Scientist: The target is the P pilus assembly protein PapC, a porin from Gammaproteobacteria, possibly just one domain of it: MRILKTVTVMGRLVDASGKPLKGHHVINHASRGVSEVDGFFSMELSEKSPTLEVRHDSQLLCQFRLDPTSQRENDVLMVGDLRCHPDTLAEAAYKSEKAS

The starting nanobody, numbered sequentially along its chain, is: QVQLVESGGGLVRTGGSLRLSCAASGSIFSKAFVKWYRQAPGLQREWIATIFLKGTTVYASSVEGRFTGSRENEETVYLYLNNLEPEDTAVYYCEVRFIPSQERYWGQGTQVTVSS

The two are predicted to dock like this:
Amino acid sequence: MRILKTVTVMGRLVDASGKPLKGHHVINHASRGVSEVDGFFSMELSEKSPTLEVRHDSQLLCQFRLDPTSQRENDVLMVGDLRCHPDTLAEAAYKSEKAS
Amino acid sequence: QVQLVESGGGLVRTGGSLRLSCAASGSIFSKAFVKWYRQAPGLQREWIATIFLKGTTVYASSVEGRFTGSRENEETVYLYLNNLEPEDTAVYYCEVRFIPSQERYWGQGTQVTVSS
């Protein structure tokens, strides 16, 4: 990543019912976080390409397009709960095609 | 250097209540997540609650609805334990996780004993 600026992002990964998802990998480019028992994760987010992929056992389960310009606390982008469900994969891919 | 002290434990009967405290020197809780864990003899440490910077609190299903975490001020966090049952008997620990550094500190724990 040549000139990409990053911001530390923190949030909580949950399933569709709001229960925490432990042990999932949250990935943006070379940055990776691992969700903890309460769903908490932390990692670096590219400001130019701010999509988080969520994987478990190497399988892509969901993804999220974040807004890196959102208000920060202590230099951290706090994104709250991210509800992981497969519809987020279709929406991101579909949205990218339609925006062209 | 951060020193954490848990307190407020004790012996209570089933159905009783306690208020645990996690206190620290300095004004650290404005810059830290607080997590509560407990460990019963012979068992693995169990996460029970997390109090995030803005006061959002999440709970393990085993204690949801019975335990309430709150921030009192920049030096003290509480965990209210209600409707206690014998299985809640454990040493309760607070962990402080600083943001953004993510340094972690633990207290020495406070004993909760629930009798039938």
């Amino acid at each position: 990543m040549r000139i990409l600026k990053t911001v530390t992002v923190m949030g909580r990964l949950v399933d569709a019912s709001g229960k925490p998802l432990k042990g999932h990998h949250v990935i943006n480019h070379a940055s990776r976080g691992v969700s903890e028992v309460d769903g908490f994760f932390s990692m670096e987010l590219s400001e130019k390409s701010p999509t988080l992929e969520v994987r478990h056992d190497s399988q892509l389960l969901c993804q999220f397009r974040l807004d890196p310009t959102s208000q920060r606390e202590n230099d951290v982008l706090m994104v709250g709960d991210l509800r992981c469900h497969p519809d987020t994969l279709a929406e991101a891919a579909y949205k990218s095609e339609k925006a062209s | 250097q951060v020193q954490l002290v848990e307190s407020g434990g004790g012996l209570v009967r089933t159905g009783g209540s306690l208020r645990l405290s996690c206190a620290a020197s300095g004004s650290i809780f404005s810059k830290a997540f607080v997590k509560w864990y407990r460990q019963a003899p012979g068992l693995q440490r169990e996460w029970i609650a997390t109090i995030f910077l803005k006061g959002t609190t999440v709970y393990a299903s085993s204690v949801e609805g019975r335990f309430t975490g709150s921030r009192e001020n920049e030096e003290t966090v509480y965990l209210y334990l209600n409707n206690l049952e014998p299985e809640d008997t454990a040493v309760y620990y607070c962990e402080v996780r600083f943001i953004p550094s993510q340094e972690r500190y633990w207290g020495q724990g406070t004993q909760v004993t629930v009798s039938s």

Colleague: All the structures and binding effects here are computed, and none is measured.

Scientist: The first trial combines F33Y in CDR1 with R97Q and I99F in CDR3. How does it fare?

Colleague: It is strongly disfavored by the calculation. In the starting binder, F33 rests against the target's F40 and M78, I99 against its M10 and V76, and R97 forms a salt bridge with its E36. The variant, with two larger side chains and one less charge, cannot be placed reliably, and no single mutation can be blamed.

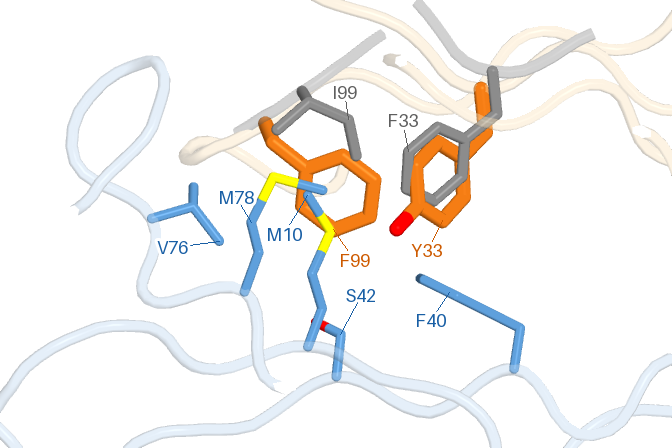
The binder's I99F and F33Y near target M10, F40, V76 and M78, with old side chains gray, new ones orange and target residues blue. The close-ups each come from a single predicted structure, whose polar contacts are dashed; a bond that most other predictions lack is treated as absent in the text.

Scientist: What about K54T in CDR2 with P100A in CDR3?

Colleague: That pair is predicted to be very damaging. The binder's K54 forms a salt bridge with target E73, while its P100 grazes target M10, N74 and V76. The variant's position is uncertain. Losing the charge or proline's rigidity could each matter.

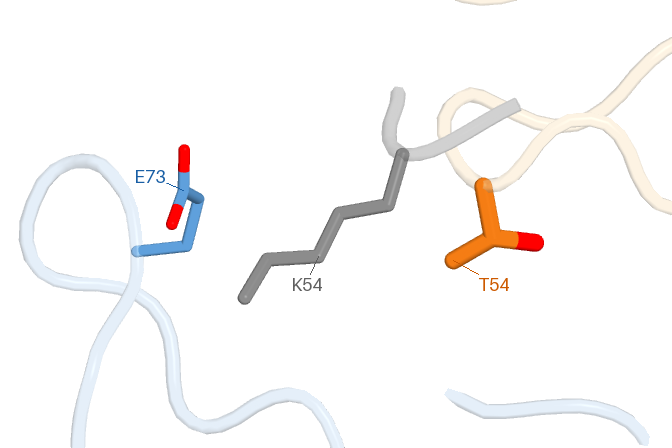
The binder's K54T beside target E73.

Scientist: And F33N together with R97T?

Colleague: The calculation disfavors it heavily and finds no dependable binding arrangement. Asparagine is a small, polar substitute for the ring against target F40 and M78, and threonine cannot keep the salt bridge to target E36. Their effects cannot be separated, and the starting sequence remains the working design.

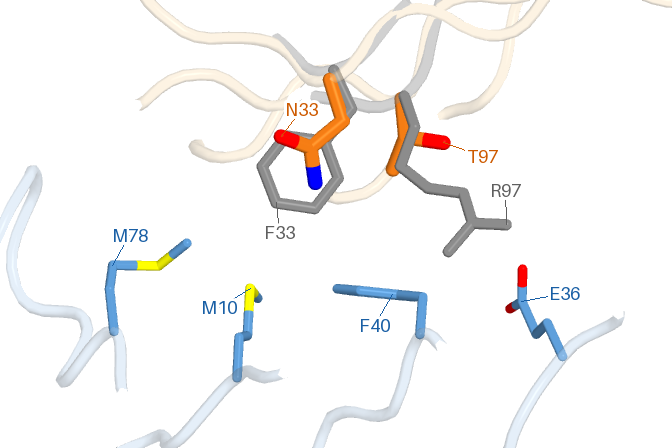
The binder's F33N and R97T, overlaid on the earlier pose, with target M10, E36, F40 and M78.

Scientist: What does F52Y do alone, in CDR2?

Colleague: It is predicted to be tolerated, with no real gain, and is not kept. The binder's F52 lies against target R12 and F40, whereas tyrosine only brushes those two and D38. Keeping an aromatic ring may be enough.

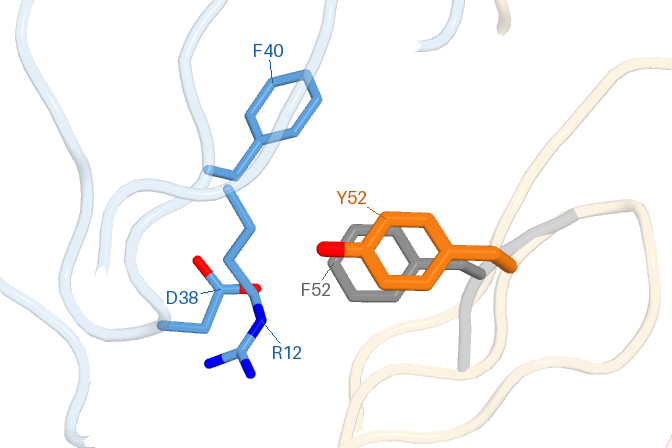
The binder's F52Y among target R12, D38 and F40.

Scientist: Next comes F33M with L53Y, in CDR1 and CDR2.

Colleague: This pair is favored by the calculation and enters the working design. The binder's M33 keeps contact with target F40 but gives up M78. Its L53 only skims target E73 and N74, while Y53 hydrogen-bonds to E73 and covers M78. The ring seems to take over a hydrophobic contact from position 33, though the credit belongs to the pair.

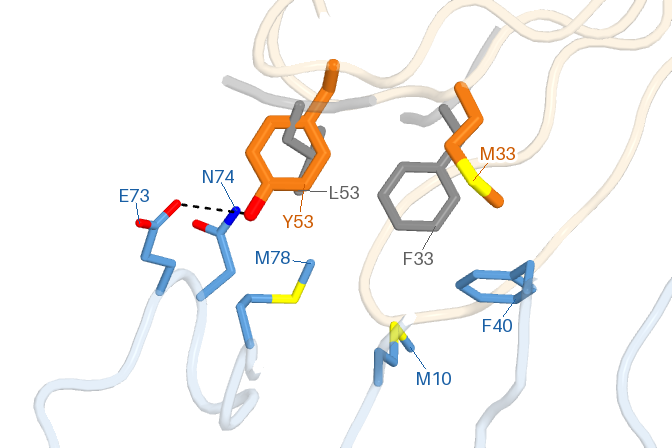
The binder's F33M and L53Y with target M10, F40, E73, N74 and M78.

Scientist: How do T50A and Y53R, both in CDR2, compare with that?

Colleague: They are predicted to be very harmful. The binder's T50 sits against target D38 and hydrogen-bonds to it, which alanine's side chain cannot do. Arginine might seem suited to target E73, but it replaces the ring covering target M78. The model cannot settle on a placement, and either change could be responsible.

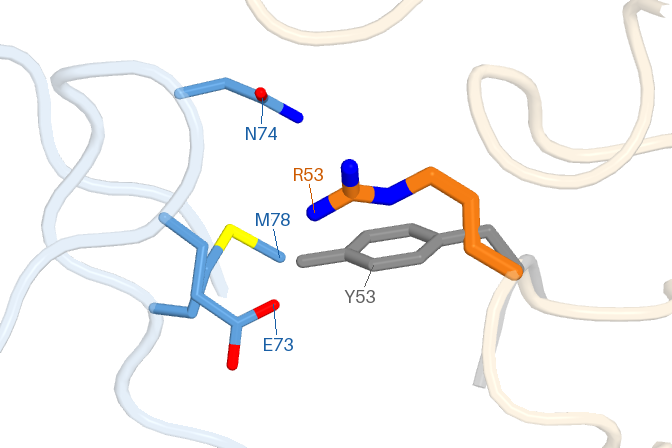
The binder's Y53R, overlaid on the earlier pose, near target E73, N74 and M78.

Scientist: What happens with F29L in CDR1?

Colleague: It is predicted to be harmless, though no improvement, so F29 stays. Neither side chain makes lasting contact with the target, which probably explains the indifference.

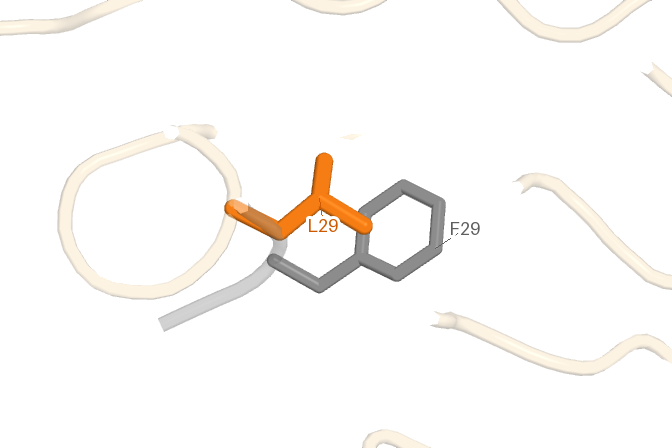
The binder's F29L, with no target residue close enough to draw.

Scientist: And M33Y on its own?

Colleague: The calculation disfavors it. The binder's M33 nestles against target F40, and with tyrosine the complex becomes uncertain. Phenylalanine fits here in the starting design, so the ring alone is an unlikely culprit. The added hydroxyl, or crowding with the binder's Y53, may be the trouble.

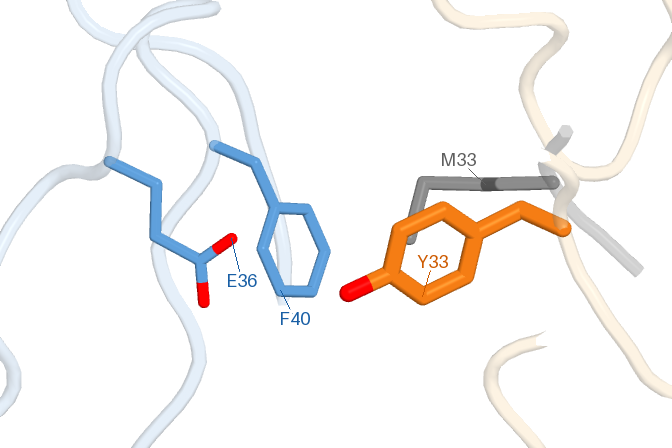
The binder's M33Y near target E36 and F40.

Scientist: What if the trial is Y53F?

Colleague: That is predicted to be tolerated, with essentially no change. Phenylalanine loses the hydrogen bond to target E73 but still covers target M78, suggesting that the ring matters more than the hydroxyl. The working design keeps Y53.

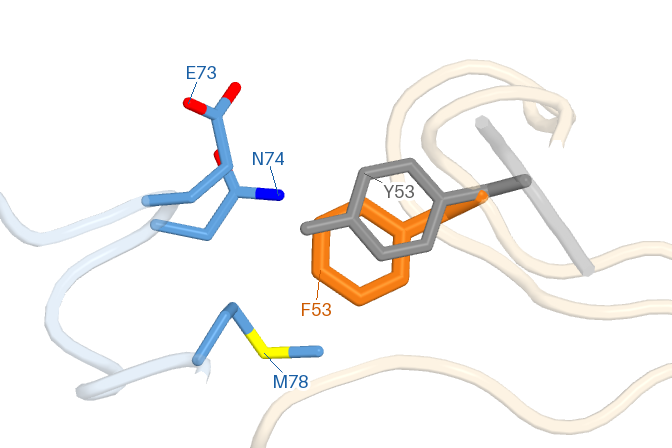
The binder's Y53F beside target E73, N74 and M78.

Scientist: How does I99S in CDR3 turn out?

Colleague: It is predicted to be advantageous and is carried forward. The binder's I99 leans on target M10, whereas serine only lightly meets M10, E73, N74, V76 and M78. The binder's Y53 now reaches target M10 and F40, and its F52 reaches target D38, although its Q102 loses a hydrogen bond to target S42. The smaller side chain may let CDR2 settle closer.

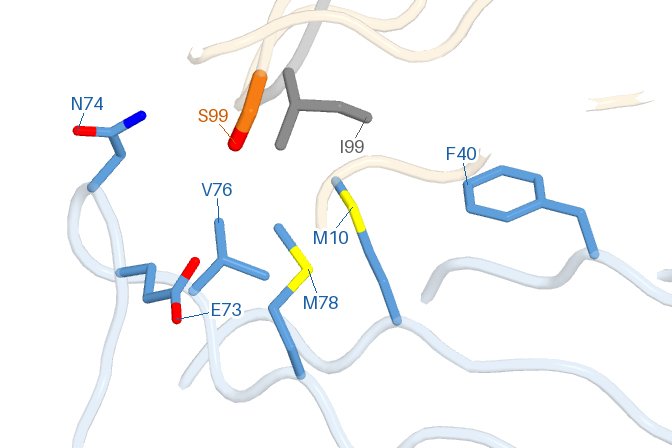
The binder's I99S with target M10, F40, E73, N74, V76 and M78.

Scientist: What does T56P in CDR2 do to this design?

Colleague: It is predicted to be very damaging and is dropped. Neither threonine nor proline holds a steady contact with the target, yet the binder's F52 loses target D38, and its Y53 loses target M10 and F40. Proline restricts the backbone, so it may disturb the loop arrangement that accompanies S99.

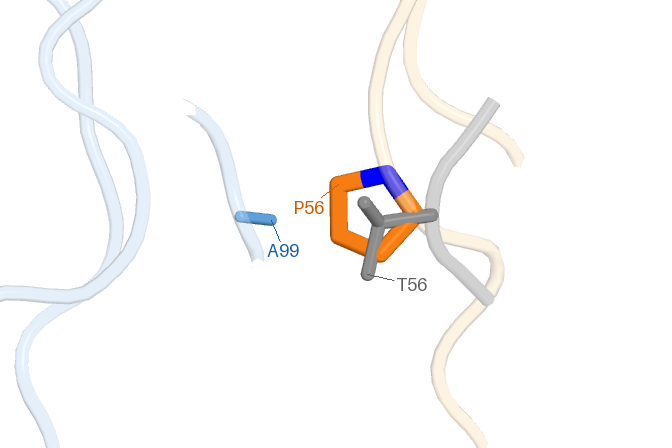
The binder's T56P with the target's A99.

Scientist: Now take R97I, F98L and S99I together, all in CDR3.

Colleague: The calculation favors the set, and all three join the working design. The binder's position 97 loses its salt bridge to target E36, position 98 has no lasting target contact either way, and the restored I99 rests on target M10 again. The binder's Q102 regains its hydrogen bond to target S42, and its Y53 gains one to target N74. Both lose contact with target F40, and Y53 also leaves M10. No single mutation earns the credit, but the R97 salt bridge appears dispensable here.

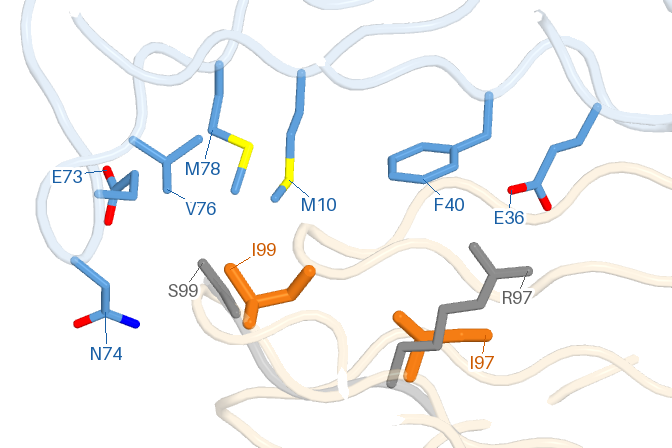
The binder's S99I and R97I with target M10, E36, F40, E73, N74, V76 and M78.

Scientist: And T56P on this background?

Colleague: Here it is predicted to be helpful, and it is kept. Position 56 still has no steady contact with the target, but a hydrogen bond to target N74 now comes from the binder's I99 backbone instead of its Y53. That swap does not clearly explain the gain. Since only CDR3 differs between the two proline trials, the effect seems to depend on how the loops fit together.

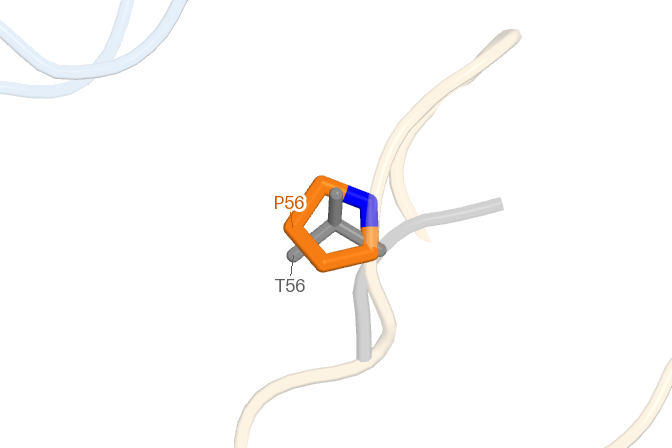
The binder's T56P, with no target residue near enough to draw.

Scientist: What about K35S, F52Y and Q102E, one in each CDR?

Colleague: Together they are strongly disfavored by the calculation, leaving no trustworthy complex. The binder's K35 forms salt bridges with target E36 and D38, its F52 lies against target R12, D38 and F40, and its Q102 meets target M10 and hydrogen-bonds to S42. F52Y is tolerated in the earlier trial, so suspicion falls on removing a positive charge and adding a negative one against an acidic surface, though neither is isolated.

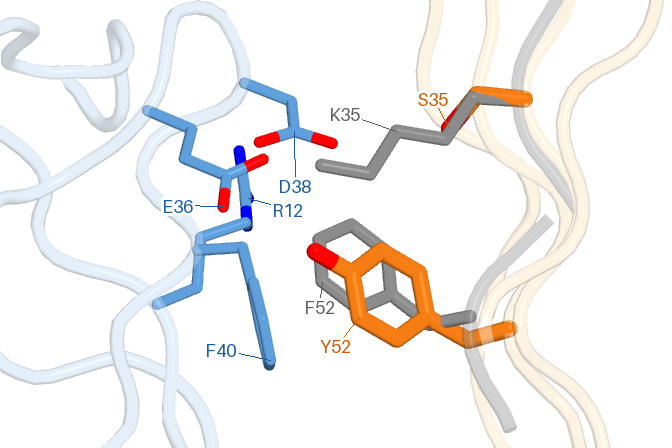
The binder's F52Y and K35S, overlaid on the earlier pose, with target R12, E36, D38 and F40.

Scientist: How does T50P with Y53N fare?

Colleague: The pair is predicted to be severely harmful, and the binder's placement becomes unclear. Proline removes the hydroxyl that bonds to target D38 and may strain the backbone. Asparagine offers little hydrophobic surface to target M78. Either could account for it.

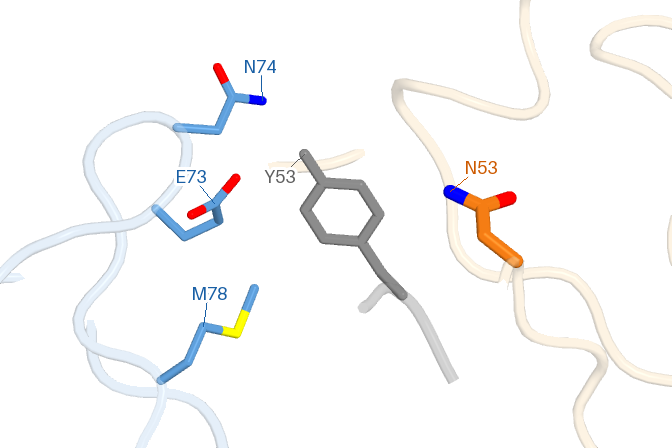
The binder's Y53N, overlaid on the earlier pose, beside target E73, N74 and M78.

Scientist: And T50V alone?

Colleague: The calculation strongly disfavors it and yields no reliable pose. Valine has nearly threonine's shape but puts a methyl group where the hydroxyl bonds to target D38. That points to the hydrogen bond as important, which also fits the trials containing alanine or proline here.

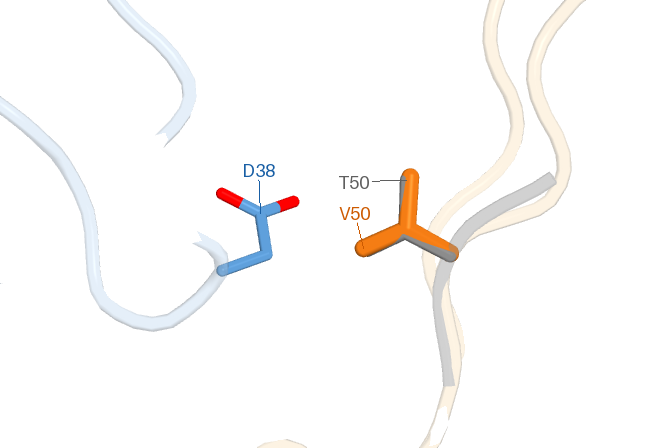
The binder's T50V, overlaid on the earlier pose, next to target D38.

Scientist: What is the effect of F52D?

Colleague: A large one, predicted to be damaging. The ring's contacts with target R12, D38 and F40 vanish, and aspartate forms no lasting replacement, even with R12. The binder's I99 backbone also loses its hydrogen bond to target N74. With tyrosine tolerated earlier, this site seems to want a broad ring, and a negative charge may be repelled by D38.

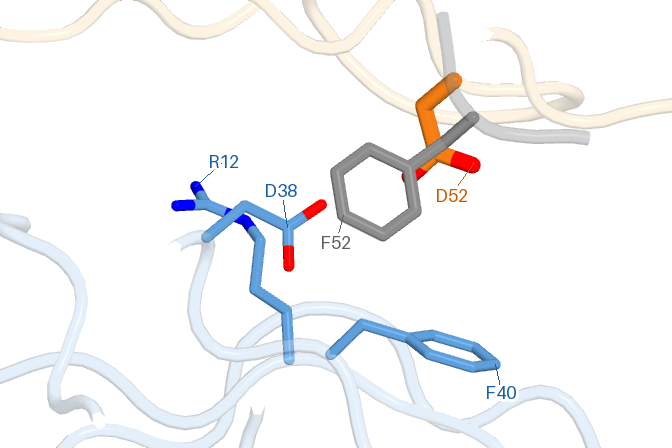
The binder's F52D among target R12, D38 and F40.

Scientist: And K35W in CDR1?

Colleague: It is predicted to be highly harmful, with no convincing placement on the target. Tryptophan is bulky and uncharged, so it cannot replace lysine's salt bridges to target E36 and D38. Lost charge would also fit the trial containing K35S, though crowding may contribute here.

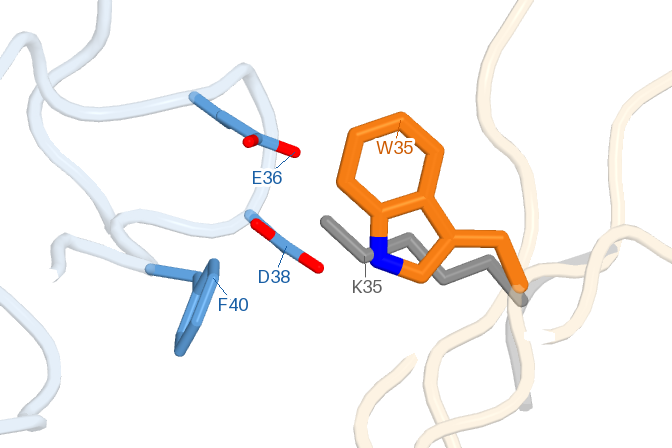
The binder's K35W, overlaid on the earlier pose, with target E36, D38 and F40.

Scientist: Which design comes out best overall?

Colleague: The working design carrying F33M, L53Y, T56P, R97I and F98L. It is strongly favored over the start by the calculation, and its interface is predicted with confidence. Its sequence is: QVQLVESGGGLVRTGGSLRLSCAASGSIFSKAMVKWYRQAPGLQREWIATIFYKGPTVYASSVEGRFTGSRENEETVYLYLNNLEPEDTAVYYCEVILIPSQERYWGQGTQVTVSS

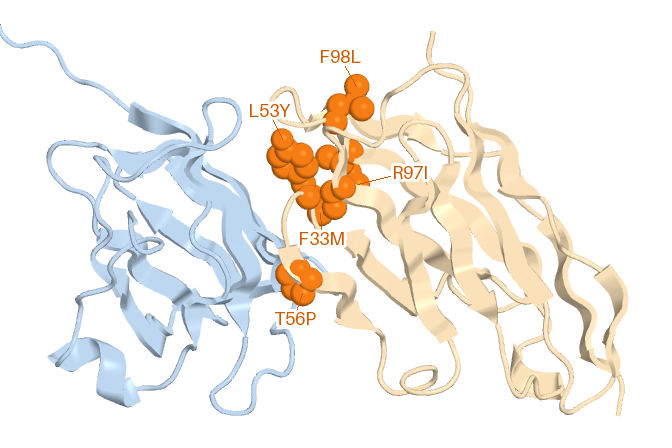
The whole final complex, with the target pale blue, the binder pale orange and side chains that differ from the start as orange spheres.

Scientist: So what does this target want from a binder?

Colleague: The predictions favor charged and polar partners for the target's E36 and D38: lysine at binder position 35 to bridge both, and threonine at 50 to hydrogen-bond to D38. The binder's R104 also pairs with E36, and its framework W47 lies against target V37 and D38, though neither is varied.

On the neighboring surface, they favor an aromatic ring at binder position 52 against target R12 and F40, another at 53 over target M78, and methionine at 33 against F40. The binder's I99 and Q102 cover target M10 and hydrogen-bond to N74 and S42 respectively, while its K54 stays against target E73.

They argue against losing the charge at binder position 35 or the hydroxyl at 50, and against aspartate at 52 or tyrosine at 33. Serine at 99 and proline at 56 are each predicted to help in one setting but fare badly together, so such changes need judging alongside the neighboring loop.